The target is 6,7-dimethyl-8-ribityllumazine synthase from Rhodophyta.

Target sequence: MGLTFPDRKVDEKLRIGVIYTRWNAEFVGPMFKDVKDTLSDNGLKEDDIVLMQVPGAYELPIAARLMCASQKVDAVVCLGVLIKGETDHYEYIASAVTNGLMDLQLTLSTPIVFGVLTCRDEEQAKARSLGDKSHAGDWALTAIEMAQLRKSQMGGVSAGKKSVGFF

Starting nanobody, numbered sequentially along the chain: EVQLVESGGGLVQPGGSLRLSCAASGRTFSLANMGWFRQAPGQEREFVALIYLAIGVTDYSDSAKGRFTISRDNAKNTVYLQMNSLKPEDTGVYFCAATESGSFGFNYWGQGTQVTVSS

Predicted complex (target, then binder):
Amino acid sequence: MGLTFPDRKVDEKLRIGVIYTRWNAEFVGPMFKDVKDTLSDNGLKEDDIVLMQVPGAYELPIAARLMCASQKVDAVVCLGVLIKGETDHYEYIASAVTNGLMDLQLTLSTPIVFGVLTCRDEEQAKARSLGDKSHAGDWALTAIEMAQLRKSQMGGVSAGKKSVGFF
Amino acid sequence: EVQLVESGGGLVQPGGSLRLSCAASGRTFSLANMGWFRQAPGQEREFVALIYLAIGVTDYSDSAKGRFTISRDNAKNTVYLQMNSLKPEDTGVYFCAATESGSFGFNYWGQGTQVTVSS
């Protein structure tokens, strides 16, 4: 008769970074709250979430790199809002951030969830950041899933260092 | 550099209320958040409440939810903690803390104000 052992879930502690912009705060705030609530609802405690504010979306790639280098995060959610007509450089900023974050996650083997809205106007920004049309909770779920994938493929290498940042 | 000064602590009976204030001075435009921690004798400092200044989101510890409210006065660079329905376990030194934009941790701390909840 063969031995049976209790099934054990892999008990993985995840550290998730959330980087958010100061610019367009009216739309970033609801998204930030949705991400935080979703992470908490899925078992992350305050100490499991590392937060950083940056001025605008253009700063998201360097901030994500700095967070990955120093905070042992398993994934990062980057939150920002770009509205066409706010700057002559809208398309350039949107492209630079998109490409920069994609390159960074591949270079660092750390999932970076693209939570940057690119909107035609403020009404679209409001619709996509608030209420039932917000995807911010889904971004948090994506971060969790990709963080779990990363840990399973890397054998849990990054676990353990406590961050003094936002709980 | 930023300086934080707490006030409003004191002695109060169980069920009572207190309002703590934290005035920030210096380079306050660079702050991302401000909030409150507390420490009872022999215990580790614990989180109470936080406000994210630019986006207006607030966070509370489980023990603070429903009883405490954090708010701010932008014109005076001051945050408040309204504490209602106080219990003896709320006794401790309450510290104001703030995070610099672009930082991962709390960069600035006040000296603390004593809150004592006792009959």

Every structure and outcome here reflects a prediction model's view of the interface, not a laboratory measurement.

The first step makes L31S and F104I in the starting design, our initial reference, and is predicted to confer greatly diminished binding. The variant cannot be placed reliably on the target. In CDR1, L31 only grazes the target's Q53, whereas F104 in CDR3 rests against the target's V50, M52, M67 and Q71. Losing the aromatic ring is the likelier cause, though the substitutions are not tested separately.

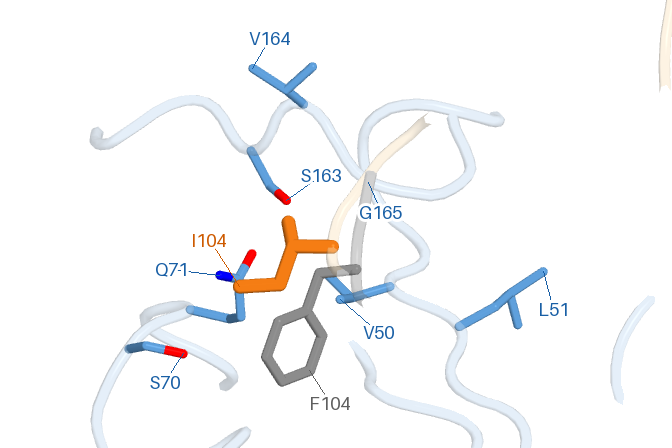
F104I overlaid on the earlier pose near target V50, L51 and Q71, with the old side chain gray, the new one orange and target residues blue. Only one of the repeated predictions is pictured each time, with dashes for its possible hydrogen bonds; the discussion ignores those that don't recur across predictions.

If A32L is made in CDR1, binding will probably be improved. A32 touches the target's Q53, yet the larger leucine finds no lasting partner, and the pose shifts. The binder's L31 now meets target R22 and hydrogen-bonds through its backbone to Q53, while the binder's N33 bonds to target Y20. Some contacts disappear, including the salt bridge from binder D59 to target K36. The benefit appears indirect, and this variant becomes the reference.

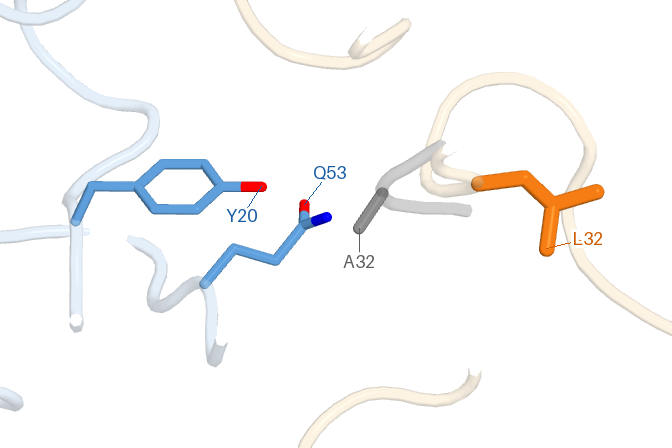
A32L beside target Y20 and Q53.

Introduced together, A54T, F104S and F106I are a major predicted setback, leaving no dependable pose. In the reference, A54 of CDR2 touches target R22, F106 lies against target E46, and F104 now spreads over target R15, D47 through V50, and Q71. Removing both CDR3 rings plausibly costs too much contact surface, although A54T may contribute.

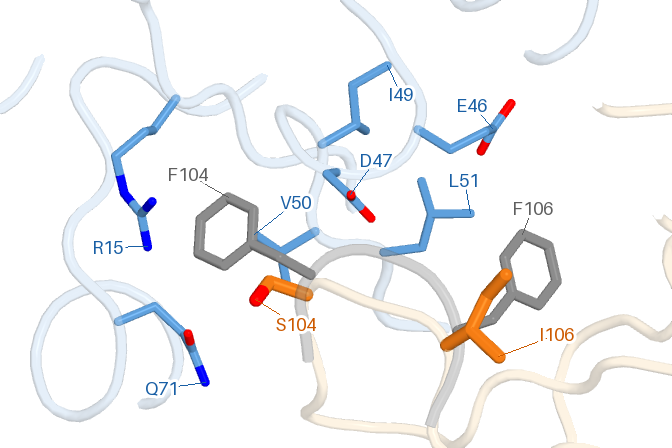
F104S and F106I overlaid on the earlier pose near target R15, E46, V50 and Q71.

Judged against the reference, I55L with S101D confers improved binding in the model. In CDR2, leucine keeps isoleucine's contacts with target Y20, A25 and F32 and adds V28 and G29, suggesting that its shape better fits this hydrophobic patch. In CDR3, D101 hydrogen-bonds to the backbone of target Q53, which serine only brushed. The binder's L32 also settles against target L51 and Q53, while the recent contacts of binder L31 and N33 lapse. Both substitutions carry forward, with the credit undivided.

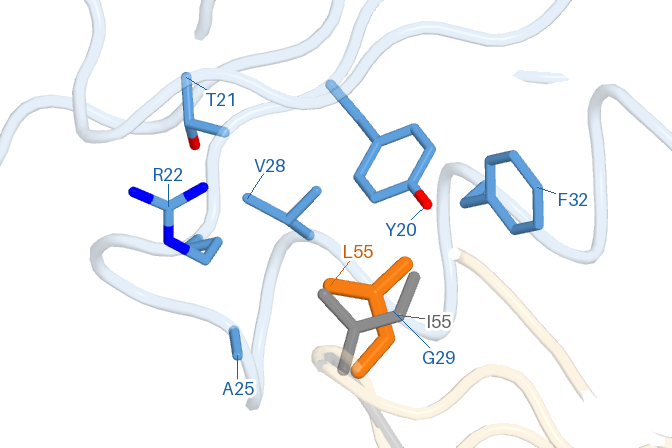
I55L among target Y20, A25, V28, G29 and F32.

With F29S, T99R and E100R, binding would probably be improved. Binder positions 29 and 100 have no persistent target contact before or after. Position 99 in CDR3 also starts without one, but arginine forms a salt bridge with target E46, hydrogen-bonds to the backbone of E46 and I49, and leans on L51. Its length and charged, hydrogen-donating tip suit these partners, making it the likeliest contributor. All three substitutions enter the reference.

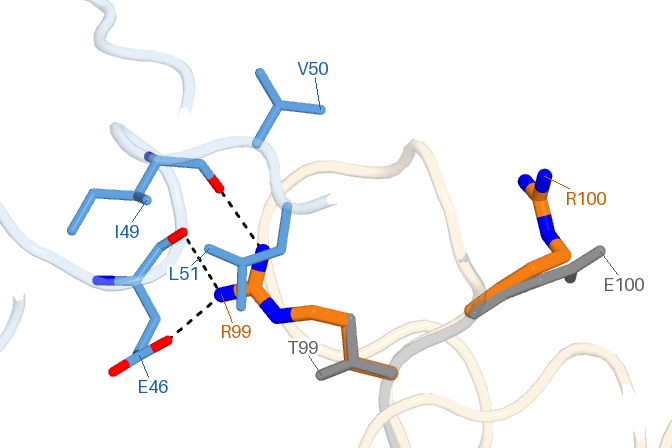
T99R and E100R, with target E46, I49, V50 and L51.

The combination L32I, V57I and D101L is a large setback for predicted binding. I32 trades target Q53 for M52, and I57 in CDR2 adds target F32 to its contacts. L101 touches target M52 but cannot make aspartate's bond to the Q53 backbone. The binder's S103 also loses its backbone bond to target L51, and binder Y52 slips off that residue. The new nonpolar contacts seem poor compensation, and the reference stays.

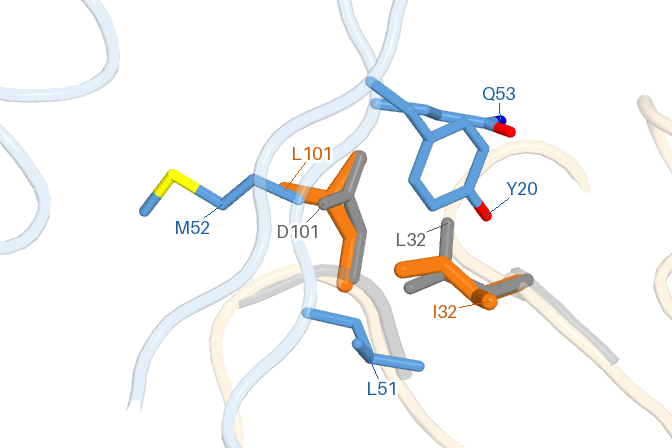
L32I and D101L near target L51, M52 and Q53.

Compared with the reference, L32V, A54V and D101S confer sharply diminished predicted binding. No reliable arrangement emerges to explain why. The changes shorten the side chain touching target L51 and Q53, add bulk beside target R22, and remove the carboxylate that bonds to the target backbone. Any of these could matter.

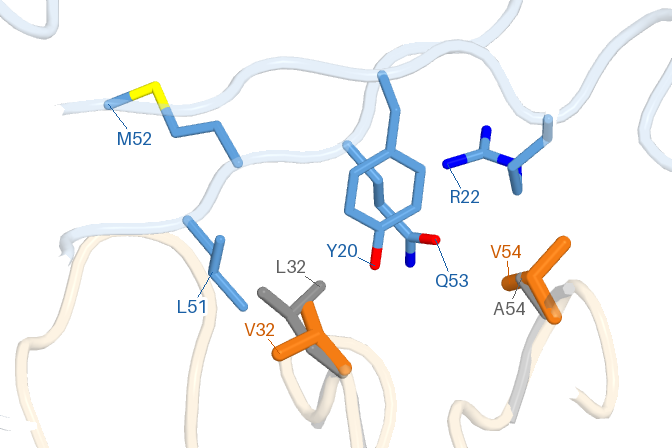
A54V and L32V overlaid on the earlier pose near target R22, L51 and Q53.

If G102Q and S103T are made in CDR3, binding will probably be compromised. Q102 keeps glycine's backbone bonds to target L51 and Q71 and adds contact with M52. However, T103 loses serine's backbone bond to target L51, and binder R99 loses its bond to the target E46 backbone. A new bond from binder T58 to target K33 apparently does not make up for this.

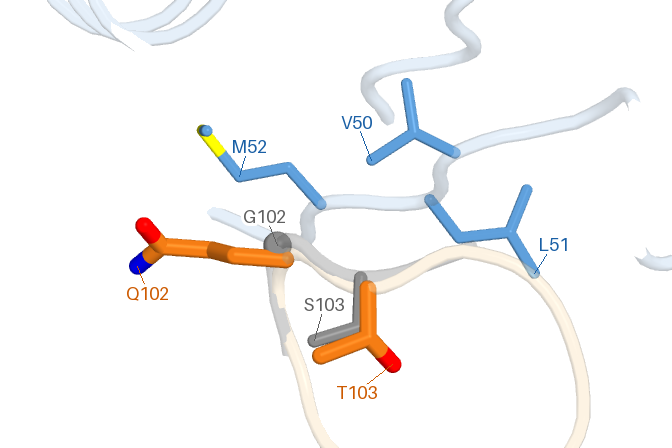
G102Q and S103T along target V50, L51 and M52.

At the same positions, G102W and S103Y are a severe predicted setback. Tryptophan preserves the backbone bonds of position 102 and reaches target M52, L66 and M67, but tyrosine merely skims target I49 through L51, without serine's backbone bond. Pairing with this target strand seems to count for more than added side-chain surface.

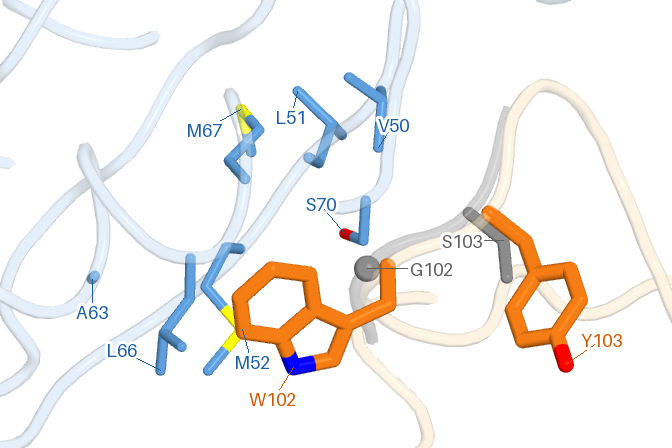
G102W and S103Y near target L51, M52, L66 and M67.

Against the reference, R99K, S103R and F104R confer greatly diminished binding in the prediction, and no trustworthy pose remains. Lysine keeps the charge at 99 but offers fewer hydrogen-bonding options. S103R alters a residue paired with target L51, and F104R replaces a broadly engaged ring. Positive charge alone appears insufficient, even near the target's acidic E46, D47 and D48.

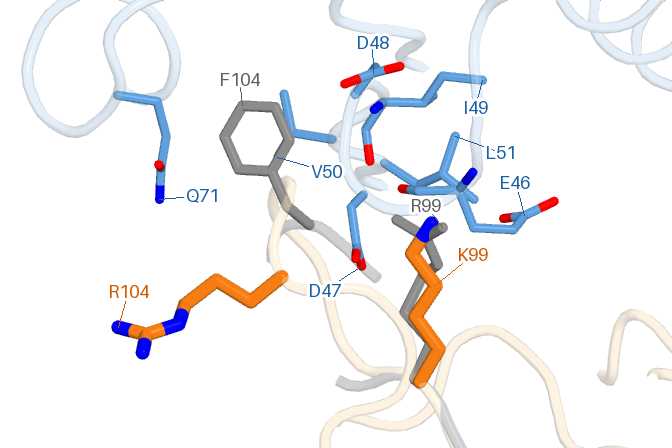
F104R and R99K overlaid on the earlier pose near target E46, D47, D48 and V50.

Were L32R, V57L and D101Q made, binding would probably be badly compromised. The model cannot settle on a complex, so the cause is uncertain. Arginine would bring charge beside the target's nonpolar L51, leucine adds bulk near target G29 and K33, and glutamine lengthens the side chain that bonds to target Q53.

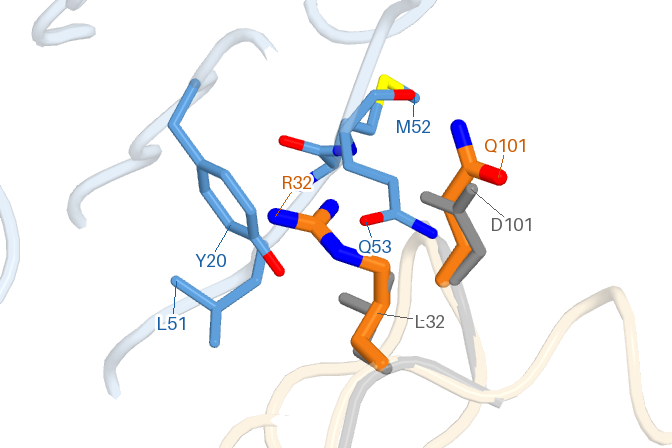
D101Q and L32R overlaid on the earlier pose near target L51, M52 and Q53.

Introducing T58N, D101G and G105T is a major setback in the model, with no credible placement on the target. T58 has only marginal contact with target K33, so the CDR3 changes are the stronger suspects. D101G removes the side chain bonding to target Q53, and G105T puts a branched residue where the binder's backbone pairs with target E46.

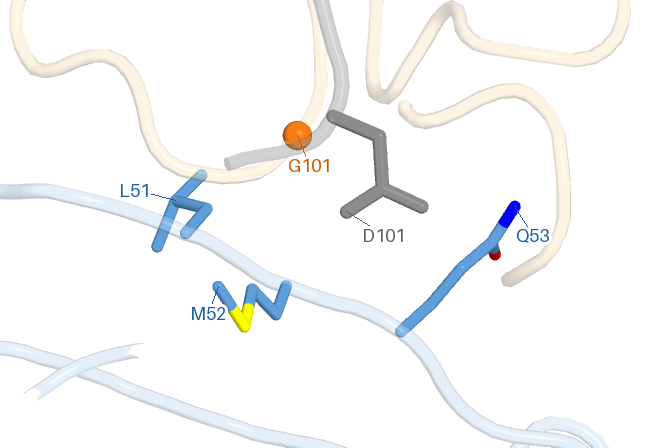
D101G overlaid on the earlier pose beside target L51, M52 and Q53.

On its own, G105S is predicted to confer diminished binding. Glycine's backbone bond to target E46 gives way to a glancing contact with D47. The bonds from binder R99 to the target E46 backbone and from binder S103 to target L51 also disappear, and binder D59 moves from near one target acid, D37, to another, E46. Even a small side chain disturbs the loop, suggesting that it needs glycine's compactness or backbone freedom.

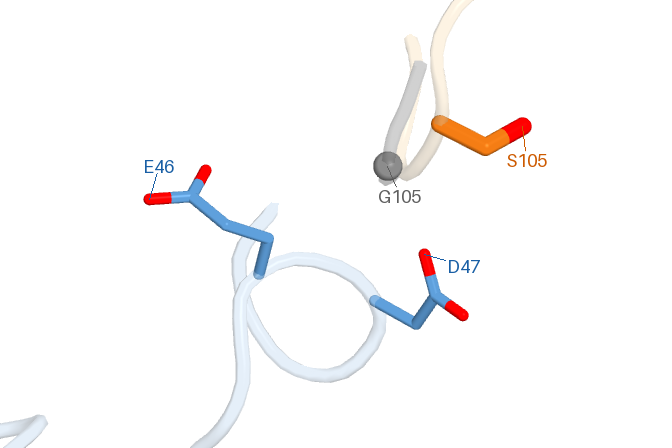
G105S beside target E46 and D47.

If R99L alone is made, binding will probably be severely compromised. Leucine still touches target L51, but it cannot form the salt bridge to E46 or the hydrogen bonds to the E46 and I49 backbone. The binder's F106 also loses contact with target E46. This single substitution supports the inference that arginine's polar tip anchors CDR3.

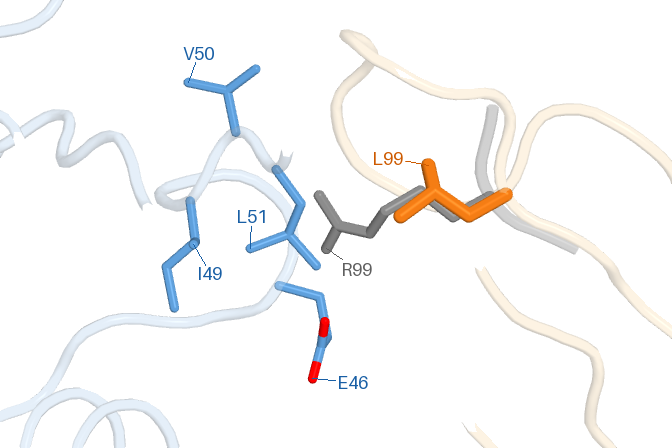
R99L near target E46, I49 and L51.

Together, S103R and G105R are a large setback for computed binding. Neither arginine forms a salt bridge, and both barely reach the target. The backbone bonds of these positions to target L51 and E46 are lost, as are binder R99's bond to the E46 backbone and binder F104's contact with target Q71. Nearby acids seem little help when the loop no longer fits.

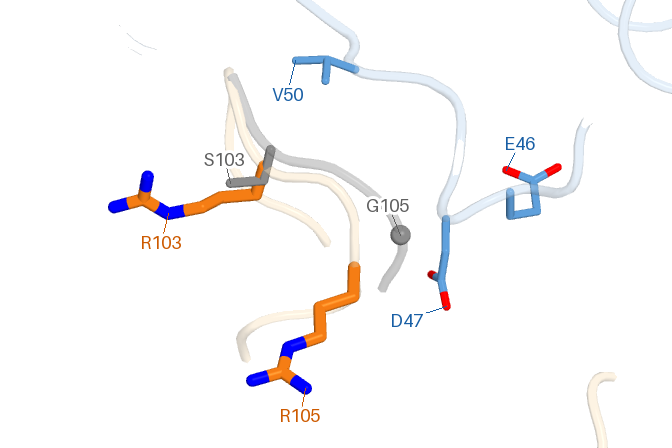
S103R and G105R near target E46, D47 and V50.

Relative to the reference, T58V with G105N confers much weaker predicted binding. Valine, like threonine, only brushes target K33. Asparagine loses glycine's backbone bond to target E46, while binder S103 unpairs from target L51 and binder F106 leaves E46. The resemblance to G105S points toward position 105.

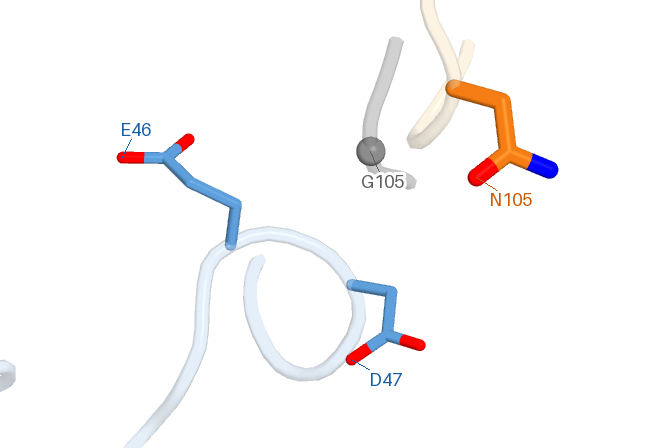
G105N beside target E46 and D47.

With R99V and F104V, binding would probably be heavily compromised. V99 has no stable target contact, and V104 retains only target V50 from the ring's broad footprint. The backbone bonds of binder S103 and G105 vanish too, suggesting that the large side chains help hold the loop in place.

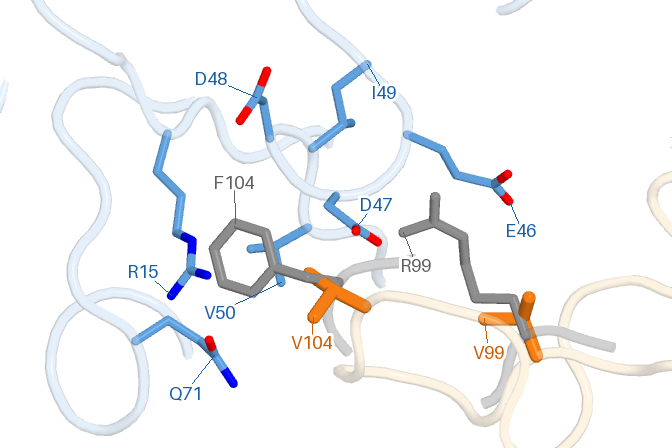
F104V and R99V near target R15, E46, V50 and Q71.

Introduced into the reference, L55Y and R99W are a major predicted setback, and the complex cannot be modelled with confidence. Tyrosine may crowd the patch around target A25 and V28, while tryptophan cannot reproduce arginine's salt bridge to target E46. Given R99L, losing arginine could be explanation enough, so the effect of L55Y remains open.

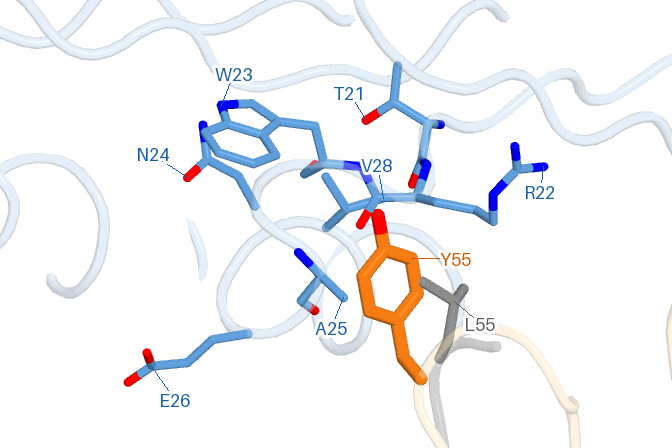
L55Y overlaid on the earlier pose near target R22, A25 and V28.

The best design overall carries F29S, A32L, I55L, T99R, E100R and S101D. Its interface is confidently modelled, and it is predicted to bind far better than the start.

Final sequence: EVQLVESGGGLVQPGGSLRLSCAASGRTSSLLNMGWFRQAPGQEREFVALIYLALGVTDYSDSAKGRFTISRDNAKNTVYLQMNSLKPEDTGVYFCAARRDGSFGFNYWGQGTQVTVSS

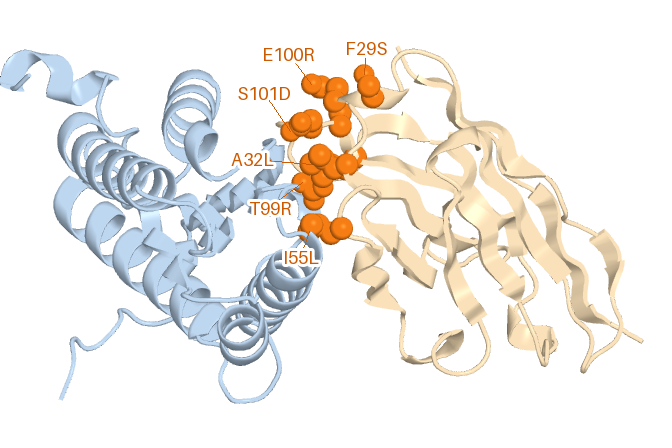
The final complex, with the target pale blue, the binder pale orange and side chains that differ from the start as orange spheres.

For this target, the predictions favor a CDR3 that lies along target residues E46 through Q53. They favor arginine at binder position 99 for target E46 and the nearby backbone, aspartate at 101 for the Q53 backbone, and phenylalanine at 104 and 106 for surface contact. Between these anchors, small G102, S103 and G105 supply backbone pairing, with the clearest evidence for glycine at 105.

Outside CDR3, the favored design has leucine at 32 against target L51 and Q53, and leucine at 55 in the hydrophobic patch around target Y20, V28 and F32. The binder's Y52, A54 and V57 complete that surface, with Y52 bonding to target K36 and binder D59 forming a salt bridge to target K33, though these residues are not tested individually.

The predictions argue against replacing the binder's R99, shrinking F104, enlarging positions 103 and 105, or adding charge or hydrophobic bulk at the expense of backbone hydrogen bonds.